Substitutions in an antibody Fv against a moss DUF7748 protein

The target is a DUF7748 domain-containing protein from the moss Physcomitrium patens, possibly just one domain of it.

Target sequence: MVTTIIHNTTDDEFSVNGGNAGIYRHITNLAAGMECEVDHKPSATYRDYVLVIVEDGLKLFISPEHILQFDKISVMKKNEGGYEIKGRDRPPRGLLNTIKGLFRF

Starting Fv, heavy and light chains: VH: EVQLQESGPSLVKPSQTLSLTCSVTGDSTSAVRWNWIRKFPGNKLEYMGYISRKGKTYYSPSLKSRISITRDTSKNQHYLQLNSVTSEDTATYYCASVDLYGLMGIAYWGQGTTLTVSS VL: DIVMTQSHKFMSTSVGHRVSITCKASQDIGGDLAWYQQKPGQSPKLLIYWAATRHTGVPDRFTGSGSGTDFTLTISNVQSEDLADYFCQQDLGTPWTFGGGTKLEIK

Modelled complex:
């Protein structure tokens, strides 16, 4: 299991909705400045998220690759209007655990 | 659950301004964004625009120069104004809203009010 | 604007039969497609959202399918009360555009 933080850095509320093979279910609404955590099995390659900006209906999609790559995804408002996401790269933990297992001291 | 009802005149003359009211009852906190949609006599639906809970508006480009959507939150009412109407604006007008999460399409519809533009 | 096209304005069928209504988007909309039913004298009613998810209370005989640009609403075991106009709508971006509608007649 990997955990990713979704952080709302905007002044708008949005809903976080989890997808599983094209079916979306509501998880939570995030008020301005709030965070939530989402957990993802690395083998769940078809699981994604859609964030809906409640005020205007605009949608942002978070892919399984985003969840695996980033330990934090920040939703930001662009200067010219609209929204974007910015990811913080996940530190490489899996390789270190594998190396320790191979050497069995 | 939210309920919506349109009201206003059934007949308007060309070049005048169309004005309609959407009255909202029930649990208005279960819905967001308040839309106006019209259906022409040929069965074509056209999305017109919305007003949000914070008062943000969106107007479809084809109507942008003529349309205004406003609200009175103390009355739970939203208003459609369409200027300089022609016979091409004859339609049934609906107010409608989307679900709280924005996942569904337009989940809540009023009964509609038919407006004829005729000289 | 994303143009939604329903190529058939009219379709005719019989009770118990199966009918498919098509909708084509002018660009890739993923699965962000809704279907509405409007019976004579009534307001539109949401049937399907996200291309295939039935809204609460919609009978299982209504099935949505497709993704990208090509979408289908299938009505199996058609009932006399299914006499209606059917509209698709993209919900990806503003303006949220509708298809031209398909009127289903029951013989």
């Amino acid at each position: 299991m990997v955990t990713t933080i979704i952080h709302n850095t905007t002044d708008d509320e949005f809903s976080v909705n989890g997808g599983n093979a094209g079916i979306y279910r509501h998880i939570t609404n995030l008020a301005a400045g709030m965070e939530c955590e989402v957990d993802h099995k690395p083998s769940a390659t078809y699981r994604d998220y859609v964030l809906v900006i409640v005020e205007d209906g605009l949608k942002l999609f978070i892919s399984p690759e985003h969840i695996l790559q980033f330990d934090k995804i920040s939703v930001m408002k662009k200067n010219e209007g609209g929204y974007e996401i910015k990811g913080r790269d996940r530190p490489p933990r899996g390789l270190l655990n594998t190396i320790k297992g191979l050497f069995r001291f | 659950e939210v309920q919506l009802q349109e009201s206003g005149p059934s007949l308007v003359k060309p070049s005048q301004t169309l004005s309609l009211t959407c009255s909202v009852t029930g649990d208005s906190t279960s819905a967001v964004r308040w839309n106006w949609i019209r259906k022409f006599p040929g069965n074509k639906l056209e999305y017109m625009g919305y007003i949000s809970r914070k008062g943000k508006t969106y107007y479809s480009p084809s109507l942008k120069s003529r349309i205004s959507i406003t609200r009175d939150t103390s009355k739970n009412q939203h208003y459609l104004q369409l200027n300089s109407v022609t016979s091409e604006d004859t339609a049934t007008y609906y107010c409608a809203s989307v679900d709280l999460y924005g996942l569904m399409g337009i989940a809540y519809w009023g009964q509609g009010t038919t407006l004829t533009v005729s000289s | 604007d994303i143009v939604m096209t329903q190529s058939h304005k009219f379709m005719s069928t019989s009770v118990g039969h199966r009918v498919s209504i098509t909708c084509k988007a002018s660009q890739d909309i993923g699965g962000d497609l809704a279907w509405y039913q409007q019976k004579p004298g009534q307001s539109p009613k949401l049937l399907i959202y996200w291309a295939a998810t039935r809204h609460t209370g919609v009978p299982d005989r209504f099935t949505g399918s497709g993704s990208g640009t090509d979408f289908t609403l299938t009505i199996s075991n058609v009932q006399s009360e299914d006499l209606a106009d059917y509209f698709c709508q993209q919900d990806l971006g503003t303006p949220w555009t509708f298809g031209g509608g398909t009127k289903l007649e029951i013989k």

Numbering is sequential along each chain. Binder residues are marked heavy or light, and all others are the target's. Every structure and binding change here is a computational prediction, unconfirmed by measurement.

The site combines strands, carrying Ser15, Asn17, Tyr24, His26, Val50 and Lys59, with loops carrying Asp11, Asp12, Val54, Glu55 and Asp56. Heavy CDR1 and CDR2 face the loops, while heavy CDR3 and the light chain meet the strands. The starting Fv serves as the current lead until a mutant outranks it.

Mutant 1. Heavy p.Val32Leu and p.Tyr101His come together. The valine rests against target Val54, while the tyrosine lies on His26 and hydrogen-bonds to Ser15 through its own backbone. Predicted binding seems weaker than for the current lead. The mutant cannot be placed reliably on the target, so its contacts are unknown and neither substitution can be singled out.

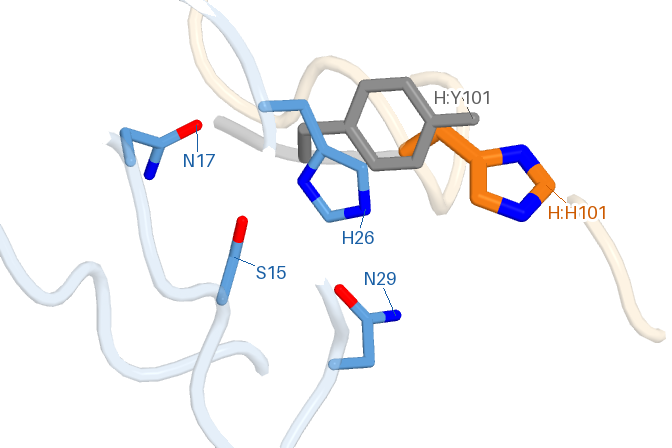
Heavy p.Tyr101His near target Ser15, Asn17, His26 and Asn29, with the old side chain gray, the new one orange and target residues blue. Throughout, dashed lines are the polar contacts of just the one model drawn; a bond that most other predictions lack is treated as absent in the text.

Mutant 2. Heavy p.Val32Lys accompanies heavy p.Arg33Tyr. The valine touches Val54, and the arginine hydrogen-bonds to the Val54 backbone while lying against Glu55 and Asp56. The computed verdict is a large loss. No dependable binding geometry emerges. A charge against hydrophobic Val54 could be costly, as could removing arginine from an acidic loop.

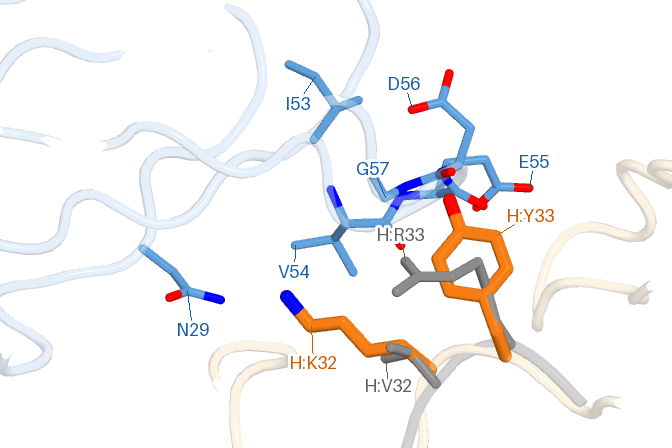
Heavy p.Val32Lys and p.Arg33Tyr, overlaid on the earlier design's pose, near target Val54, Glu55 and Asp56.

Mutant 3. Heavy p.Arg53Lys is paired with light p.Asp32Glu. The arginine only grazes Glu55, whereas the aspartate forms a salt bridge with Lys59. With both substitutions, predicted engagement is severely impaired. The new contacts are uncertain. Both charges are conserved, which suggests that side-chain length or shape matters in at least one position.

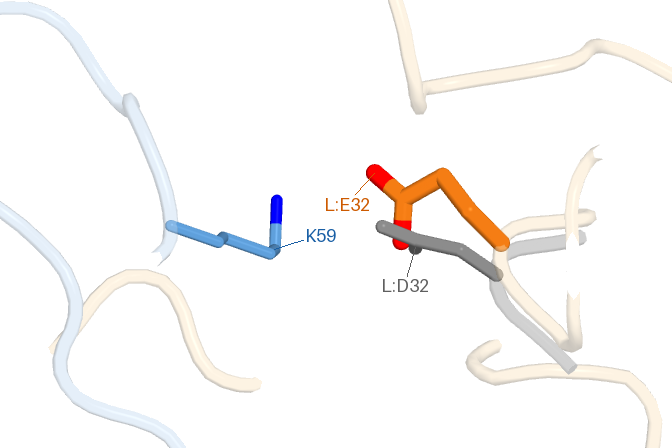
Light p.Asp32Glu, overlaid on the earlier design's pose, beside target Lys59.

Mutant 4. Heavy p.Leu100Asp replaces a CDR3 leucine that brushes Asn29 and Val54. The model expects diminished binding. It offers no trustworthy arrangement of the complex, but a carboxylate is plausibly a poor neighbour for Val54, since shielding a charge from water costs energy.

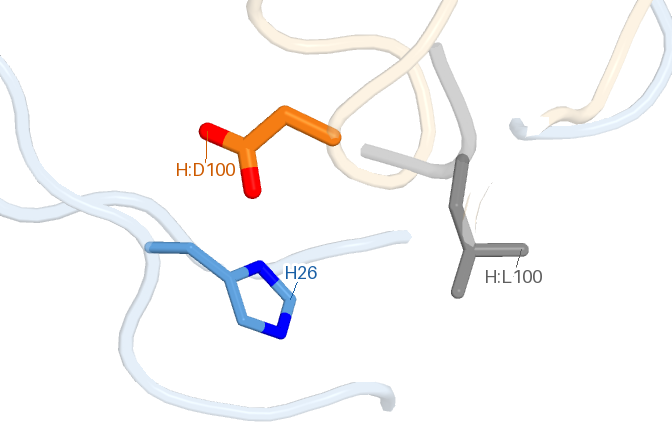
Heavy p.Leu100Asp with target His26.

Mutant 5. Heavy p.Ser52Glu comes with heavy p.Gly102Phe. The serine hydrogen-bonds to Glu55, and the glycine just reaches Val52. The predicted grip loosens greatly, and the mutant has no well-defined placement. The glutamate may repel Glu55, or the phenylalanine may crowd a spot that suits glycine; the pair does not separate these possibilities.

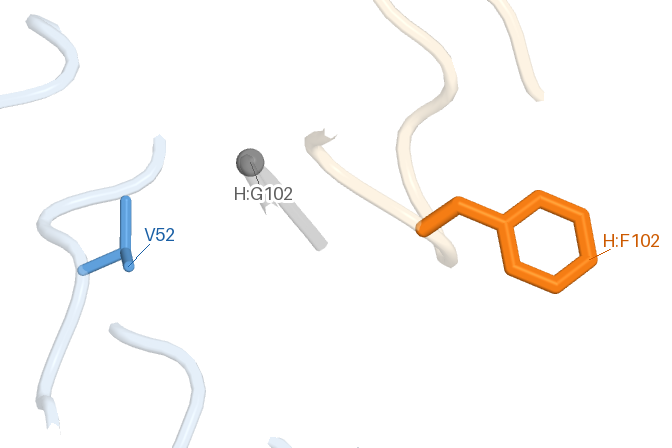
Heavy p.Gly102Phe, overlaid on the earlier design's pose, near target Val52.

Mutant 6. Heavy p.Arg53Glu reverses the charge of the arginine that skims Glu55. Computed binding strength appears lower than for the current lead. With the pose unresolved, one can only infer that a positive charge suits these acidic surroundings better.

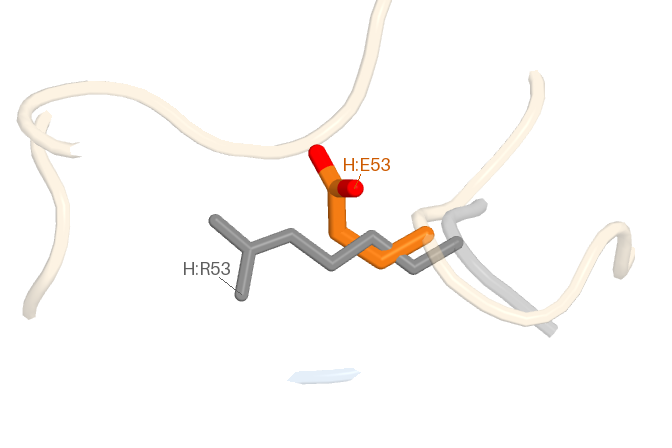
Heavy p.Arg53Glu, with no target residue close enough to draw.

Mutant 7. Heavy p.Arg53Val puts a short, branched hydrophobe in place of that same arginine at the edge of Glu55. The predicted verdict is a large loss, again without a reliable pose. Neutral valine fares worse than glutamate, so charge cannot be the whole explanation; a long polar side chain may also suit the loop's shape.

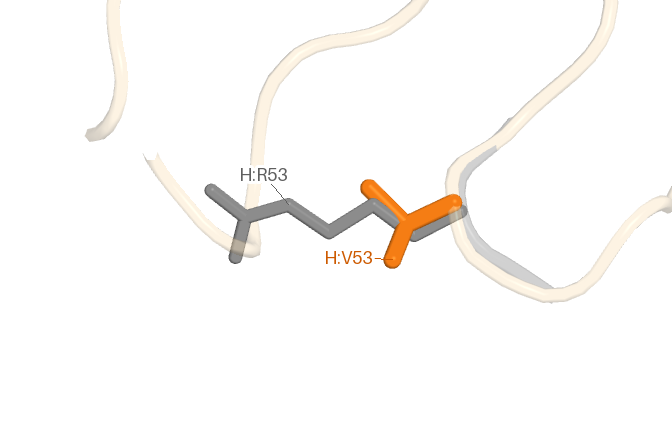
Heavy p.Arg53Val, with no target residue within drawing range.

Mutant 8. Heavy p.Tyr101Arg replaces the tyrosine that contacts His26 and makes a backbone hydrogen bond to Ser15. With this substitution, engagement is predicted to be enhanced, and the mutant becomes the current lead. The arginine still lies on His26, but the Ser15 bond disappears and heavy Arg33 leaves Glu55. These contacts do not explain the gain, though extra positive charge may complement the acidic site.

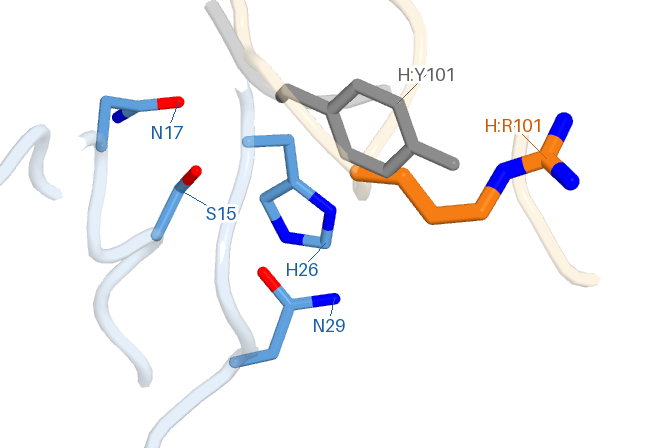
Heavy p.Tyr101Arg near target Ser15, Asn17, His26 and Asn29.

Mutant 9. Light p.Asp91Asn neutralizes an aspartate that holds Lys59 by both a salt bridge and a hydrogen bond from its own backbone. The model expects essentially unaltered binding, so the current lead stays. Asparagine keeps the backbone bond without the salt bridge; heavy Arg33 regains Glu55 and heavy Met104 loses Asn17. The charge here appears dispensable.

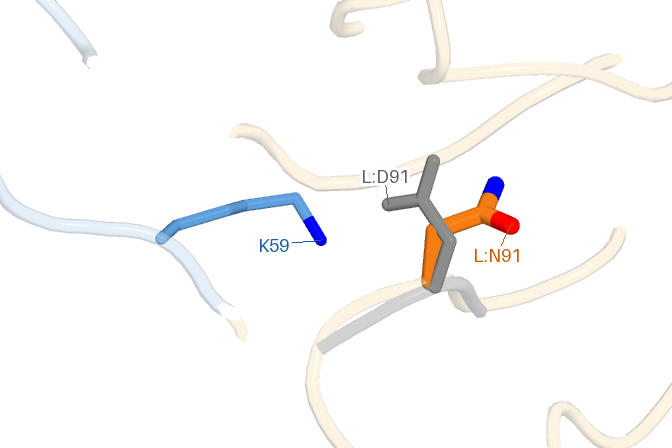
Light p.Asp91Asn beside target Lys59.

Mutant 10. Light p.Asp32Tyr is combined with light p.Tyr49Leu. In the current lead the aspartate rests against Lys59, and the framework tyrosine grazes Tyr24. The modelled grip tightens greatly, and both substitutions are carried forward. Light Tyr32 lies against Lys59, where a ring could suit lysine's long side chain, while light Leu49 makes no lasting contact. Heavy Leu103 moves from Val52 and Val54 to Asn17, Tyr24 and Arg25, and heavy Arg101 leaves His26. The pair may let heavy CDR3 seat better, although this mutant alone cannot divide the credit.

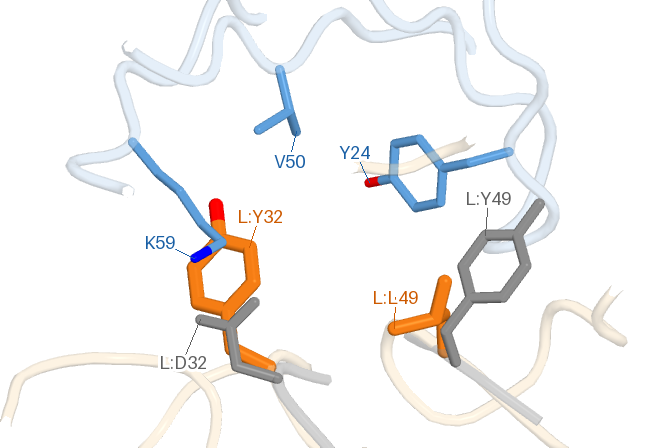
Light p.Asp32Tyr and p.Tyr49Leu near target Tyr24, Val50 and Lys59.

Mutant 11. Heavy p.Leu100Asp returns in the new background, where the leucine sits against Asn29 and Val54. Predicted binding seems weaker than for the current lead. The aspartate's backbone hydrogen-bonds to Asn29, but the Val54 contact goes, as do the salt bridge from heavy Arg53 to Glu13 and the contact of heavy Leu103 with Arg25. Added contacts from heavy Arg33 and Arg101 evidently do not compensate. Both backgrounds suggest a preference for a hydrophobic side chain here.

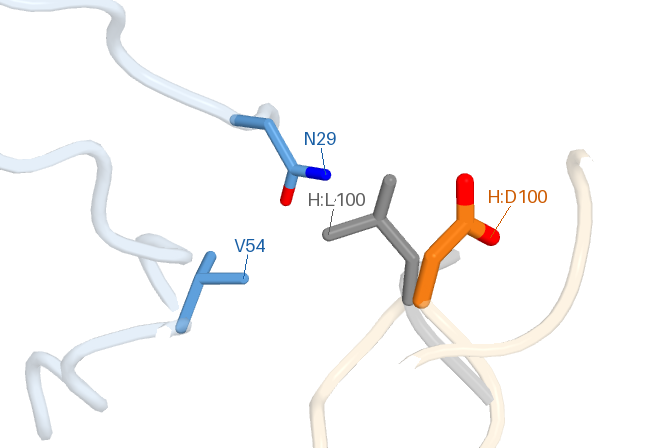
Heavy p.Leu100Asp near target Asn29 and Val54.

Mutant 12. Heavy p.Val98Ser changes a CDR3 valine with no persistent target contact. The computed verdict is a loss. Serine also stays clear of the target, yet heavy CDR2 shifts: heavy Tyr50 trades Asp56 for a hydrogen bond to the Glu55 backbone, heavy Ser52 no longer nestles against Glu55, and heavy Lys54 loses its bond to the Asp11 backbone. The valine may support the binding loops from within.

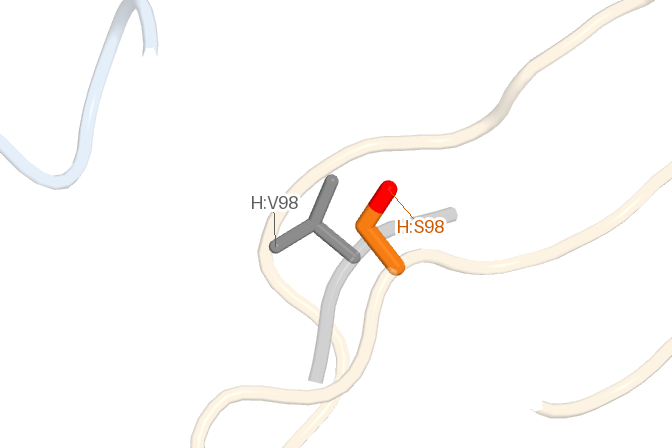
Heavy p.Val98Ser, with no target residue near enough to show.

Mutant 13. Light p.Leu49Tyr restores the original framework residue in place of a leucine that has no regular target contact. Engagement is predicted to be impaired. The tyrosine makes no lasting contact either, but heavy Leu103 loses Asn17 and Tyr24, and heavy Leu100 loses Asn29, while new contacts form with Ser15, His26 and Asp56. Because light Tyr32 remains, this reversal shows that light Leu49 itself contributes, probably by leaving room for heavy CDR3.

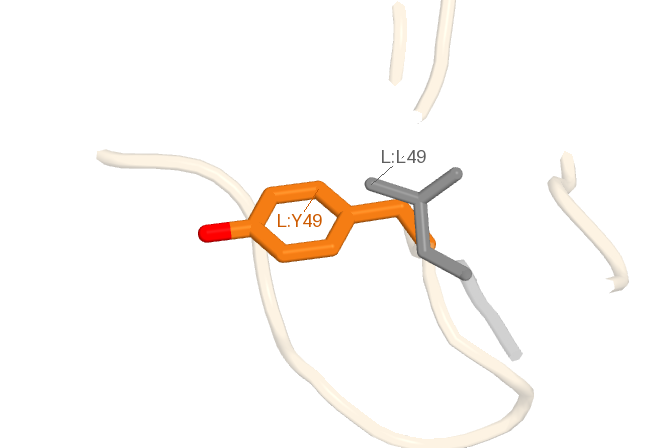
Light p.Leu49Tyr, with no target residue close enough to appear.

Mutant 14. Light p.Gly30Arg adds a long, charged side chain at a glycine that does not consistently touch the target. The model expects binding about level with the current lead, which is kept. The arginine merely brushes Phe61. Heavy Arg33 and Arg53 gain contacts with Asp56 and Glu55, respectively, while heavy Gly102 loses its backbone bond to His26. The position seems peripheral enough to tolerate arginine without benefiting.

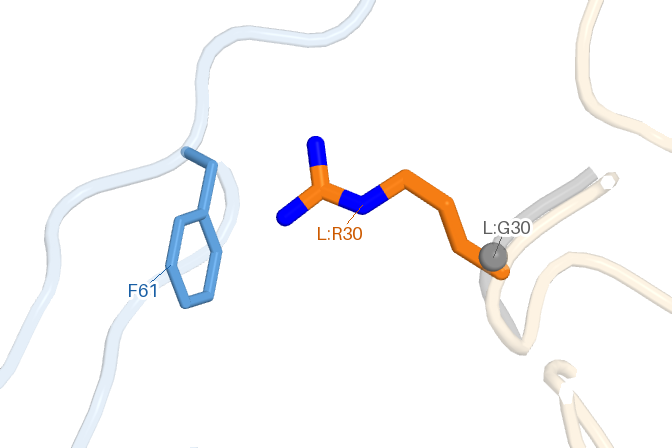
Light p.Gly30Arg near target Phe61.

Mutant 15. Heavy p.Leu103Ile swaps in an isomer for the leucine lying across Asn17, Tyr24 and Arg25. The predicted grip loosens. Isoleucine retains only a glancing contact with Asn17, although heavy Arg33 picks up Asp56 and heavy Lys56 picks up Glu55. Branching nearer the backbone probably spoils the fit, even with similar size and hydrophobicity.

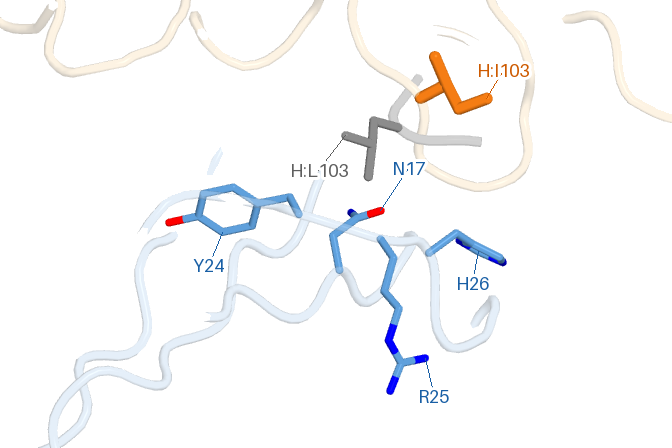
Heavy p.Leu103Ile near target Asn17, Tyr24, Arg25 and His26.

Mutant 16. Heavy p.Met104Val shortens a side chain that lies against Ser15, Val52 and Val54. Computed binding strength appears lower than for the current lead. Valine only skims Val52 and Lys59, and heavy Leu103 loses Asn17, Tyr24 and Arg25, while heavy Arg101 returns to His26. Methionine's flexible reach likely both covers this patch and positions its neighbour.

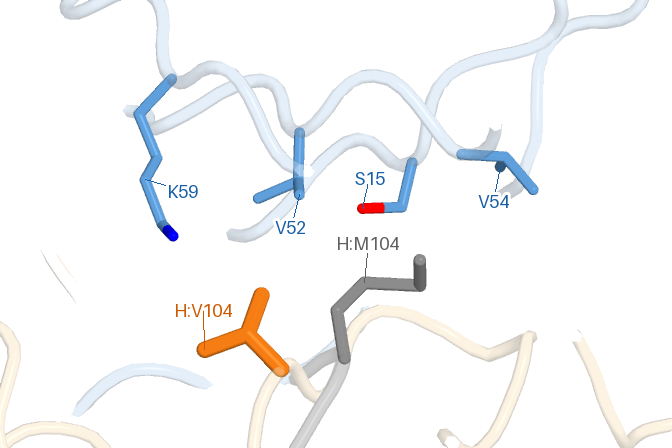
Heavy p.Met104Val near target Ser15, Val52, Val54 and Lys59.

The best design overall is mutant 10, carrying heavy p.Tyr101Arg, light p.Asp32Tyr and light p.Tyr49Leu. It is predicted to bind far better than the starting Fv, with a confidently modelled interface.

Final sequence: VH: EVQLQESGPSLVKPSQTLSLTCSVTGDSTSAVRWNWIRKFPGNKLEYMGYISRKGKTYYSPSLKSRISITRDTSKNQHYLQLNSVTSEDTATYYCASVDLRGLMGIAYWGQGTTLTVSS VL: DIVMTQSHKFMSTSVGHRVSITCKASQDIGGYLAWYQQKPGQSPKLLILWAATRHTGVPDRFTGSGSGTDFTLTISNVQSEDLADYFCQQDLGTPWTFGGGTKLEIK

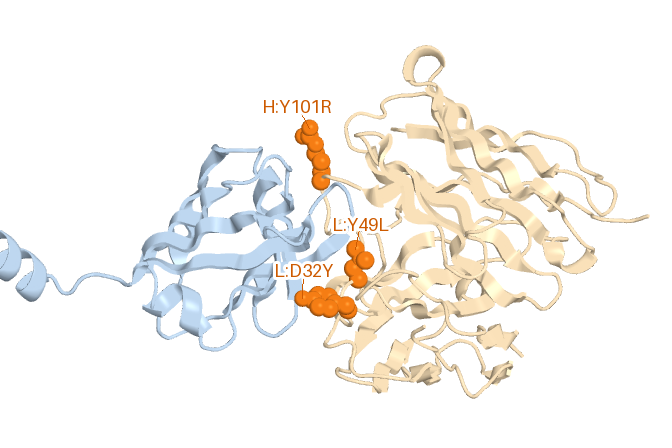
The whole final complex, with the target pale blue, the binder pale orange and side chains that differ from the start as orange spheres.

For this target, the predictions favor hydrophobic side chains of the proper shape in heavy CDR3: heavy Leu100 against Asn29 and Val54, heavy Leu103 across Asn17, Tyr24 and Arg25, and heavy Met104 over Ser15, Val52 and Val54. Heavy Val98, heavy Arg101 and light Leu49 are also favored, apparently acting indirectly.

At the acidic loops, the model keeps basic and hydrogen-bonding partners: heavy Arg53 for Glu13, heavy Lys54 for Asp12, heavy Ser52 for Glu55 and heavy Arg33 for the Val54 backbone. Of these, only the first is tested alone. Light Tyr32 and Trp50 provide aromatic surfaces against Lys59, the tryptophan also covering Tyr24 and Val50, while light position 91 accepts either aspartate or asparagine.

The predictions argue against acidic residues at heavy 53 and 100, a small polar residue at heavy 98, tyrosine at light 49, and side chains that branch close to the backbone at heavy 53, 103 and 104.